Side-chain preferences of a minibinder directed at a PTS sugar transporter subunit IIA

The target is subunit IIA of a phosphotransferase system (PTS) sugar transporter from Georgenia. The site spans helices, strands and loops, and combines nonpolar side chains with histidines, threonines and charged residues. The binder is a 67-residue minibinder with two helices. All structures and binding effects described here are computed predictions, and none has been measured.

Target sequence: MTAQAGPDEAAGGVPVRASFLRAAEDWRDGVRAAARLLVDLGTADEAYVDACVSTVEEHGPYIVLTPGVALAHARAEPGTTTEGLAAVRLGEPVRFGHPTNDPVDVVLAFSSGGSHMEMIRAMGKALTGGLADRLREADDVTAAERALAEAVRHG

Starting binder sequence: PTEMEREIERQVEELMEFFREYVEQLVPRFRRKARRRGRDVTAAATRRVLRRNLRDLLRQLYKVLKI

Here is the predicted structure of the unmutated complex.
């Protein structure tokens, strides 16, 4: 009993989820909130949430890809993740410690079943097409999730 | 350089093309921010800094993911 459209199922819909938060306590809470949406989608597990935070702790805030936007990700054990995309919009931005792109008000997180490169390309194209501003300007979570779905479909 | 490193650079350069227009959208915002801090930088200099920073971030992202 799936609600997916017939022909678009062959193209592979990537599950998406968004959440709006007034604030996060710090960048760790922001990353956890975004990655936990992937757990809610069933595309990642709690170990992945911890891995996303640990990746930033180990490698620094490189995940702040463009001004105001972080793209949380991590390596996962093969077979433990499938494709998913999540976003948290923060009413109060947080600092990750990035020299030029702080502060962050949009925390994206993705999981991948096999091709990180396809998701990274989609996010690059989507950010070029204005995804961050669409998320900032979305009136509700449904509008934000529509923007995410479009980003992974055609970027 | 390893084969993995060579592949990472190839993919980074491909992705830089997708970000090209986004960098252009950011240039005036960064120039305004610099002016508020008492610096008057050219658009060309700003573009170079933004592209370099983005490339460095993409390199690190790919290394962590081990494509």
């Amino acid at each position: 009993m799936t609600a997916q459209a017939g022909p678009d199922e062959a193209a592979g819909g990537v599950p998406v989820r968004a959440s709006f938060l007034r604030a996060a306590e710090d960048w760790r809470d922001g990353v956890r909130a975004a990655a936990r949406l992937l757990v809610d989608l069933g595309t990642a597990d709690e170990a992945y949430v911890d891995a996303c935070v640990s990746t930033v702790e180990e490698h620094g805030p490189y995940i702040v890809l463009t001004p105001g936007v972080a793209l949380a990700h991590a390596r996962a054990e093969p077979g433990t993740t499938t494709e998913g995309l999540a976003a948290v919009r923060l009413g109060e931005p947080v600092r990750f410690g990035h020299p030029t792109n702080d502060p962050v008000d949009v925390v994206l997180a993705f999981s991948s079943g096999g091709s990180h490169m396809e998701m990274i390309r989609a996010m690059g194209k989507a950010l070029t097409g204005g995804l961050a501003d669409r998320l900032r300007e979305a009136d509700d979570v449904t509008a934000a999730e529509r923007a995410l779905a479009e980003a992974v479909r055609h970027g | 350089p390893t084969e993995m490193e060579r592949e990472i650079e190839r993919q980074v350069e491909e992705l830089m093309e997708f970000f090209r227009e986004y960098v252009e959208q950011l240039v005036p915002r960064f120039r305004r921010k610099a002016r508020r801090r008492g610096r008057d930088v050219t658009a060309a200099a700003t573009r170079r800094v933004l592209r370099r920073n983005l490339r460095d971030l993409l390199r690190q992202l790919y290394k962590v993911l081990k494509i």

In the starting model, the binder's first helix runs along target Met117, Arg121, Gly124 and Thr128, while its second lies against target His59, Tyr62 and His73. Both reach target Leu65 and Ile120. Each candidate carries one mutation and is compared with the working design, the best sequence up to that point.

(1) Mutating arginine 29 to asparagine, in the first helix, gives a candidate expected to be a weaker binder. Arg29 forms a salt bridge with target Asp133, although it also lies near the like charge of target Arg136. The candidate cannot be placed reliably on the target, but a short, neutral amide would presumably give up the ion pair. Arginine stays.

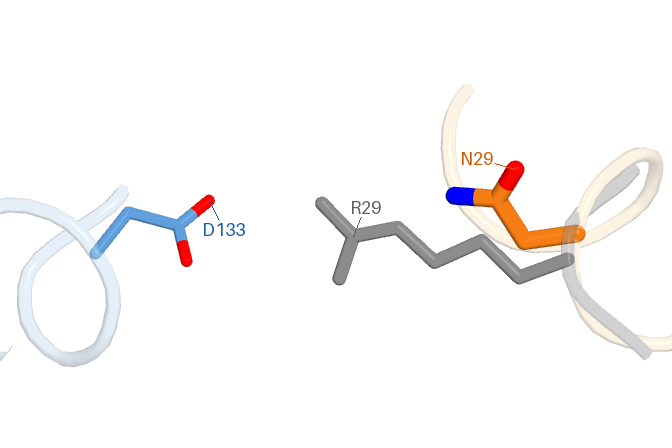
Arginine 29 to asparagine is overlaid on the earlier pose beside target Asp133, with the old side chain in gray, the new one in orange and the target residue in blue. In every panel, a dashed line is a polar contact in that particular model; the text counts only contacts that most of the models share.

(2) With phenylalanine 18 changed to valine, also in the first helix, the candidate is expected to be a stronger binder and becomes the working design. Phe18 rests against target Arg121 and makes a backbone hydrogen bond to target Thr128. Val18 lacks that bond, but keeps the Arg121 contact and adds target Gly124. Glycine has no side chain, so a compact residue opposite it may let the helices fit together better. Contacts along the binder's second helix also shift, with Leu57 reaching target Ile120.

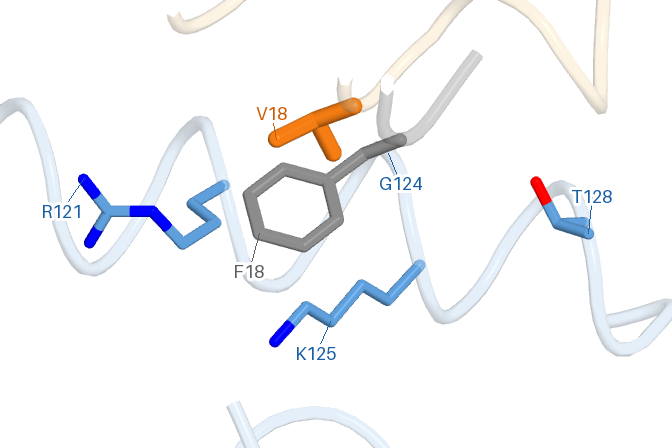
Phenylalanine 18 to valine is shown with target Arg121, Gly124, Lys125 and Thr128.

(3) A much weaker binder is expected from tyrosine 22 to histidine. In the working design, this first-helix tyrosine lies against target Thr66, Leu127 and Thr128, bridging a loop and a helix. No dependable bound arrangement emerges with histidine, whose smaller, more polar ring may be unable to fill that space.

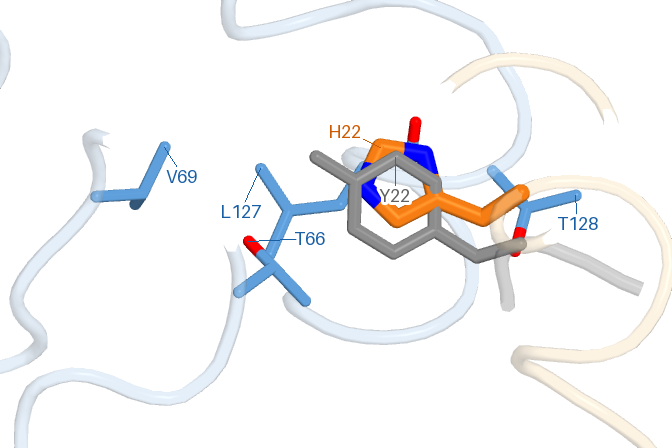
Tyrosine 22 to histidine appears among target Thr66, Val69, Leu127 and Thr128.

(4) Changing leucine 61 to tyrosine, in the second helix, leaves expected binding about the same. Leu61 touches target His73 and His116, whereas Tyr61 retains only His116. The position appears to have room for an aromatic ring without profiting from it, and the working design keeps leucine.

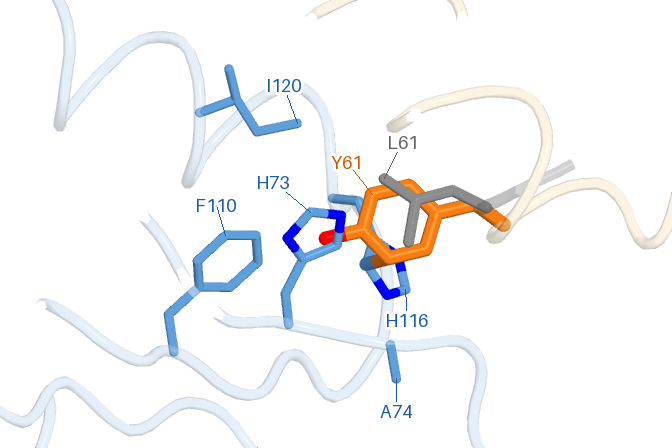
Leucine 61 to tyrosine is drawn with target His73, Ala74, Phe110, His116 and Ile120.

(5) The candidate that changes leucine 50 to arginine is expected to be a far weaker binder. From the second helix, Leu50 makes a hydrophobic contact with target Leu65. The arginine variant has no trustworthy placement, and a likely reason is the cost of bringing a long, charged side chain against this nonpolar part of the loop.

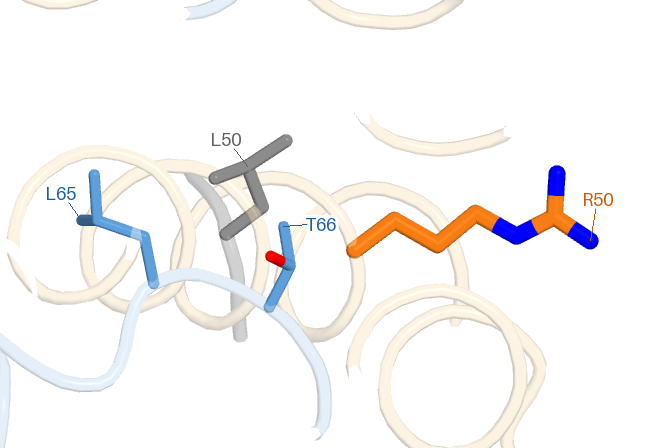
Leucine 50 to arginine is overlaid on the earlier pose near target Leu65 and Thr66.

(6) In the first helix, phenylalanine 19 to serine is expected to yield a much weaker binder. The Phe19 ring lies over target Gly124, where the absence of a side chain leaves the helix backbone accessible. The candidate's position on the target is uncertain, but serine is probably too small and polar to cover this surface.

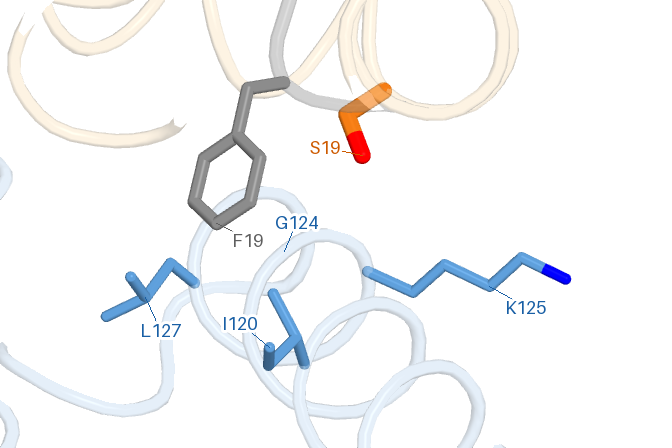
Phenylalanine 19 to serine is superimposed on the earlier pose with target Ile120, Gly124, Lys125 and Leu127.

(7) Mutating phenylalanine 19 to arginine produces what is expected to be a far weaker binder. No reliable complex shows what becomes of the contact with target Gly124. Arginine is large, so bulk alone seems insufficient here, and its flexible, charged chain is plausibly a poor substitute for a rigid hydrophobic ring.

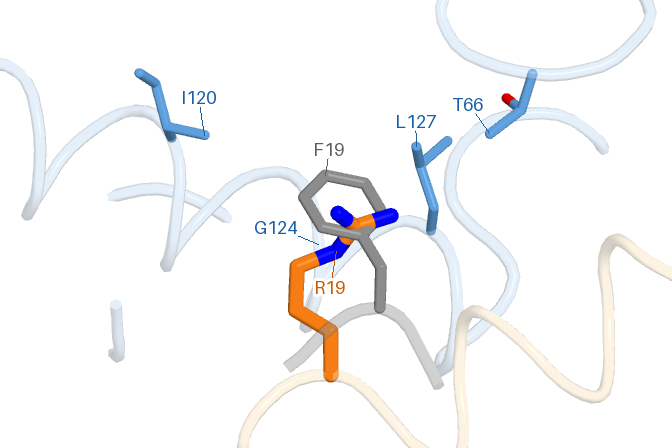
Phenylalanine 19 to arginine is set on the earlier pose beside target Thr66, Ile120, Gly124 and Leu127.

(8) When tyrosine 22 is changed to asparagine, the candidate is expected to be a much weaker binder. Its bound geometry is unresolved. Like histidine, asparagine can form hydrogen bonds, which suggests that polarity cannot replace the reach and broad surface that tyrosine presents to target Thr66, Leu127 and Thr128.

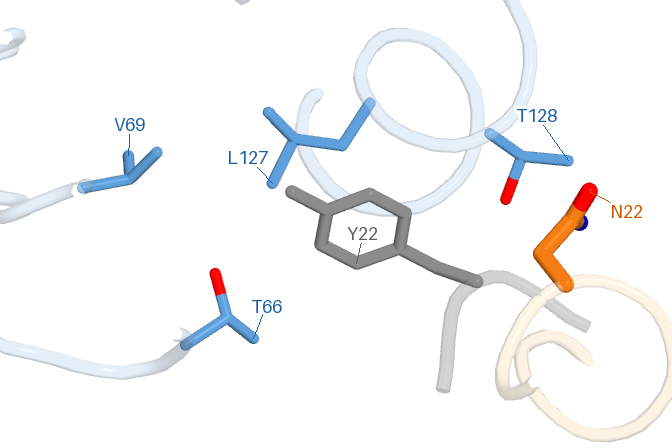
Tyrosine 22 to asparagine is overlaid on the earlier pose with target Thr66, Val69, Leu127 and Thr128.

(9) Glutamine 25 to phenylalanine, in the first helix, is expected to make a weaker binder. The glutamine amide forms a hydrogen bond to the backbone of target Thr128. Phenylalanine cannot do so and only grazes target Asp133, while binder Phe30 loses contact with target Pro67. The mutation appears to trade a specific polar interaction for very little packing.

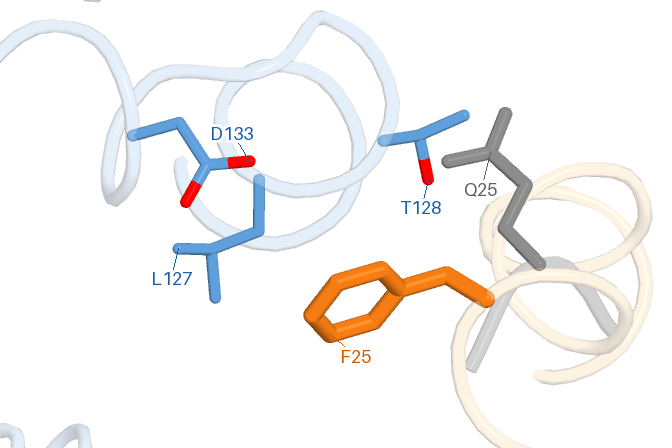
Glutamine 25 to phenylalanine is shown beside target Leu127, Thr128 and Asp133.

(10) For phenylalanine 19 to glutamine, the expectation is a far weaker binder. This candidate also lacks a well-defined placement. Small polar, charged and longer neutral polar side chains all fare poorly here, which supports the inference that the surface at target Gly124 favors a hydrophobic cover. Whether that cover must be aromatic is untested.

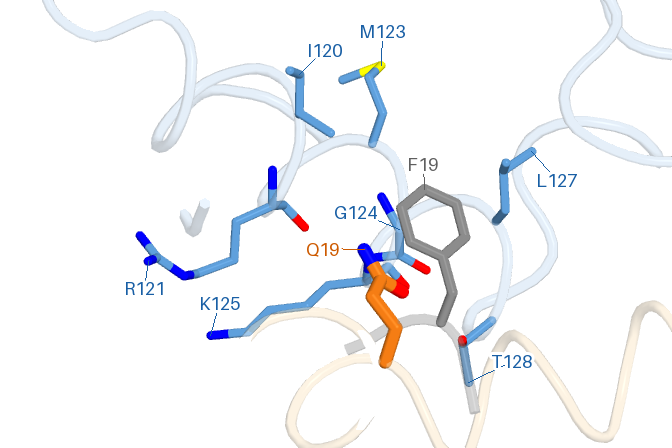
Phenylalanine 19 to glutamine is laid over the earlier pose among target residues including Ile120, Met123, Gly124 and Leu127.

(11) In the second helix, glutamine 60 to leucine gives a candidate expected to be a weaker binder. Both side chains lie against target His59 and Tyr62, but only glutamine forms a hydrogen bond to His59. The loss of that bond, or the branched shape of leucine, may be responsible. A new contact between binder Phe19 and target Thr66 does not make up the difference.

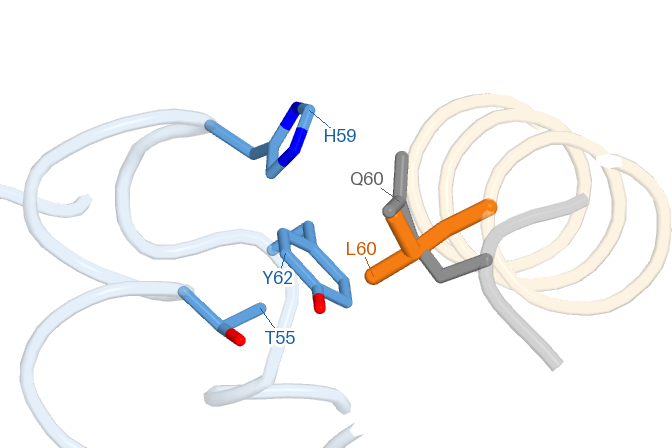
Glutamine 60 to leucine appears with target Thr55, His59 and Tyr62.

(12) With leucine 57 mutated to phenylalanine, in the second helix, the candidate is expected to be a much stronger binder. Leu57 touches target Tyr62, His73 and Ile120. Phe57 keeps Tyr62 and exchanges the others for target Ile63, Leu65 and Leu71, a hydrophobic cluster that the larger ring probably fills more completely. Elsewhere, binder Phe19, Glu21 and Val49 gain contacts with target Leu65, Thr128 and Thr100, respectively. This candidate, carrying both Val18 and Phe57, becomes the working design.

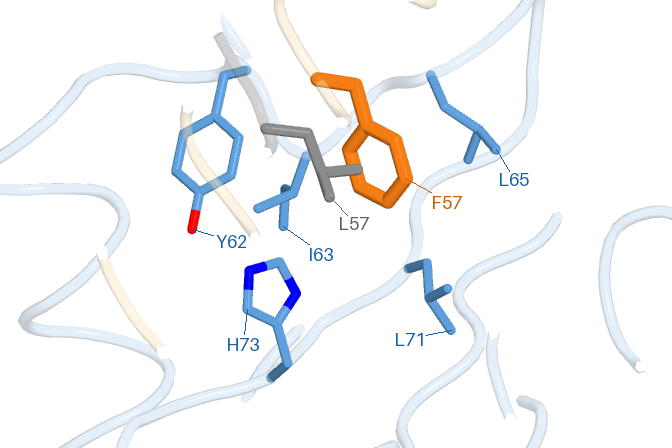
Leucine 57 to phenylalanine is shown with target Tyr62, Ile63, Leu65, Leu71 and His73, the old binder overlaid on the new pose.

(13) A weaker binder is expected when phenylalanine 57 is changed to methionine. Met57 still meets target Tyr62 and Leu65 and picks up target Ile120, but it no longer reaches Ile63 or Leu71. Leucine misses those same target residues, so the advantage of phenylalanine seems to lie in its size and shape as well as its hydrophobicity. Phe57 is retained.

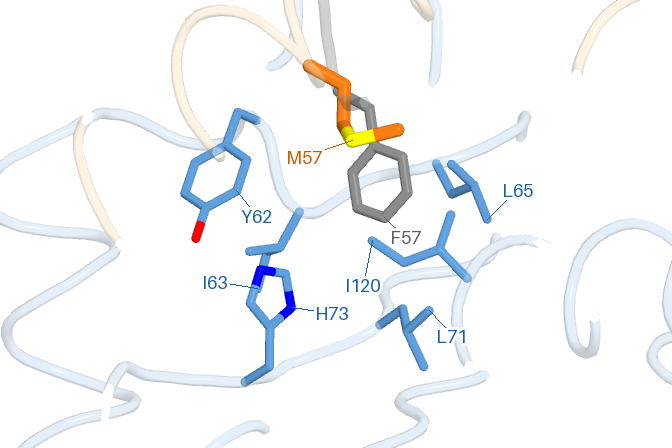
Phenylalanine 57 to methionine is drawn among target Tyr62, Ile63, Leu65, Leu71, His73 and Ile120.

(14) Tyrosine 22 to serine is expected to give a much weaker binder. In the current working design, Tyr22 forms a hydrogen bond to target Thr66 besides resting against Thr66, Leu127 and Thr128. Serine reaches only Thr128, and binder Glu21 and Phe30 lose their contacts with target Thr128 and Pro67, although binder Asn53 gains a hydrogen bond to target Asn101. As with histidine and asparagine, a shorter side chain seems unable to bridge the target's loop and helix.

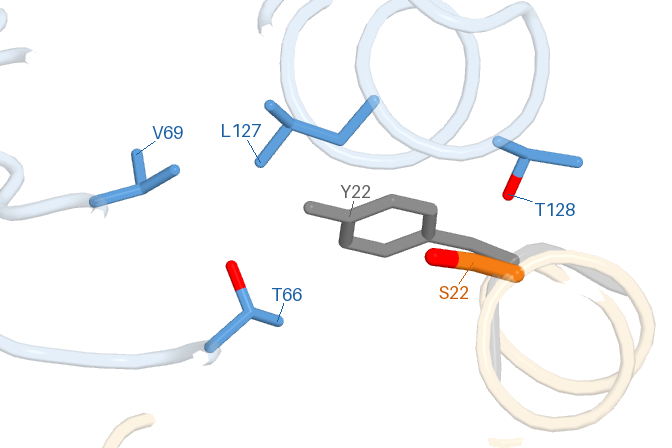
Tyrosine 22 to serine is shown with target Thr66, Val69, Leu127 and Thr128.

(15) At the binder's C terminus, isoleucine 67 to asparagine is expected to give a binder of similar strength. Ile67 leans on target His116, whereas Asn67 merely brushes target Arg75. The terminal hydrophobic contact therefore appears to contribute little. With no gain from the mutation, isoleucine stays.

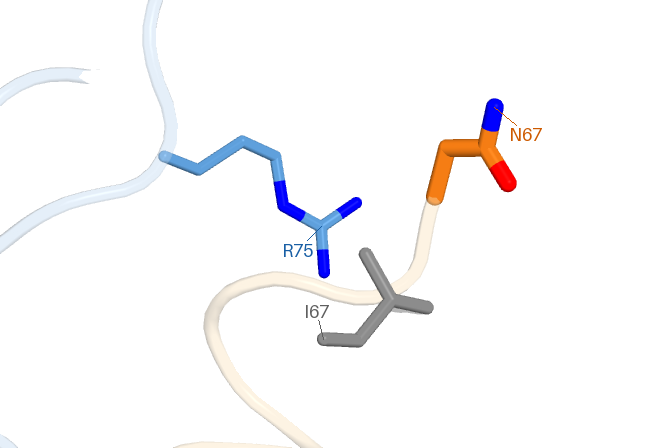
Isoleucine 67 to asparagine appears beside target Arg75, the old binder overlaid on the new pose.

(16) After mutation of binder tyrosine 62 to leucine, in the second helix, the candidate is expected to be neither an appreciably stronger nor a weaker binder. The tyrosine sits against target Met117, while leucine makes only glancing contact with target Met117 and Ile120. Binder Leu61 gains target Phe110 as binder Phe19 loses target Leu65, and such shifts may offset one another. The mutation is not carried forward.

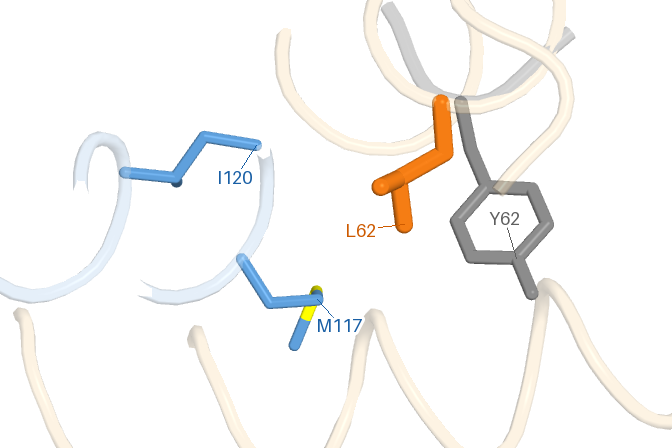
Binder tyrosine 62 to leucine is drawn with target Met117 and Ile120.

(17) Glutamine 60 to methionine leaves expected binding essentially unchanged. Methionine preserves the contacts with target His59 and Tyr62 but loses the hydrogen bond to His59, so that bond alone is unlikely to explain the leucine result. A long, unbranched side chain may matter more, although leucine and methionine are assessed in different working designs. Glutamine remains.

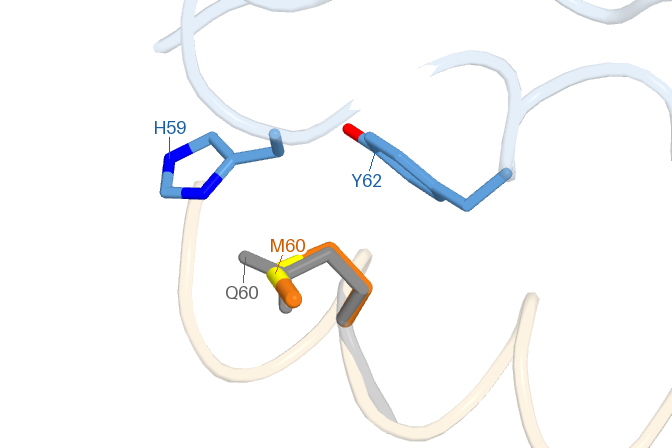
Glutamine 60 to methionine is shown beside target His59 and Tyr62.

(18) The mutation of phenylalanine 30 to glutamate, in the first helix, is expected to produce a weaker binder. Phe30 lies against target Pro67, a commonly favorable pairing of rings, whereas Glu30 finds no lasting partner. Contacts also rearrange along the helix, at binder Val18, Phe19 and Glu21. Because the Pro67 contact also disappears in candidates 15 and 17 without a predicted penalty, the added charge or this wider rearrangement may account for the decline.

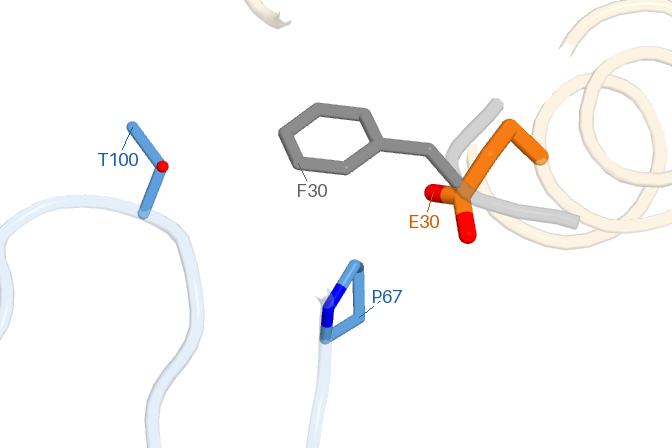
Phenylalanine 30 to glutamate appears with target Pro67 and Thr100.

The best design overall is candidate 12, which combines phenylalanine 18 to valine with leucine 57 to phenylalanine. It is expected to be a much stronger binder than the starting design, and its interface is modelled with confidence.

Final binder sequence: PTEMEREIERQVEELMEVFREYVEQLVPRFRRKARRRGRDVTAAATRRVLRRNLRDFLRQLYKVLKI

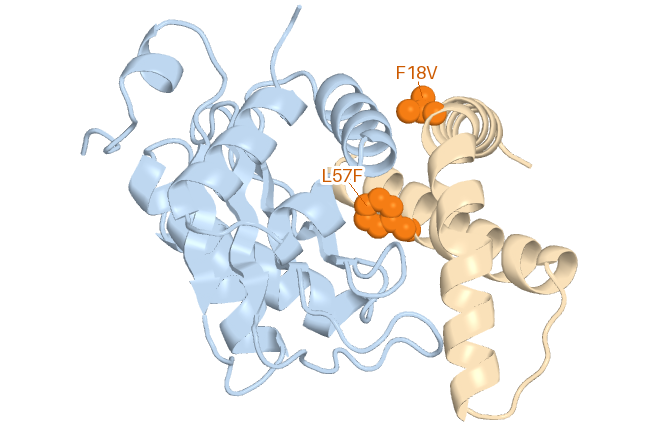
The whole final complex is shown with the target in pale blue, the binder in pale orange and the side chains that differ from the start as orange spheres.

The predictions favor a binder that presents hydrophobic and aromatic side chains from both helices. On the first, they favor compact valine at position 18 and phenylalanine at 19 against target Gly124, tyrosine at 22 spanning target Thr66, Leu127 and Thr128, and phenylalanine over glutamate at 30. On the second, they favor leucine at 50 beside the target loop that holds Leu65 and Pro67, and phenylalanine at 57 among target Tyr62, Ile63, Leu65 and Leu71. Around this core, the preferred polar residues are binder Gln25, which bonds to the backbone of target Thr128, and binder Arg29, which pairs with target Asp133.

Binder position 60 accepts glutamine or methionine, and positions 61, 62 and 67 each tolerate the one alternative examined. The predictions weigh most heavily against polar or charged residues at 19, smaller polar residues at 22 and arginine at 50. Less severely, they disfavor asparagine at 29, phenylalanine at 25, methionine at 57 and leucine at 60.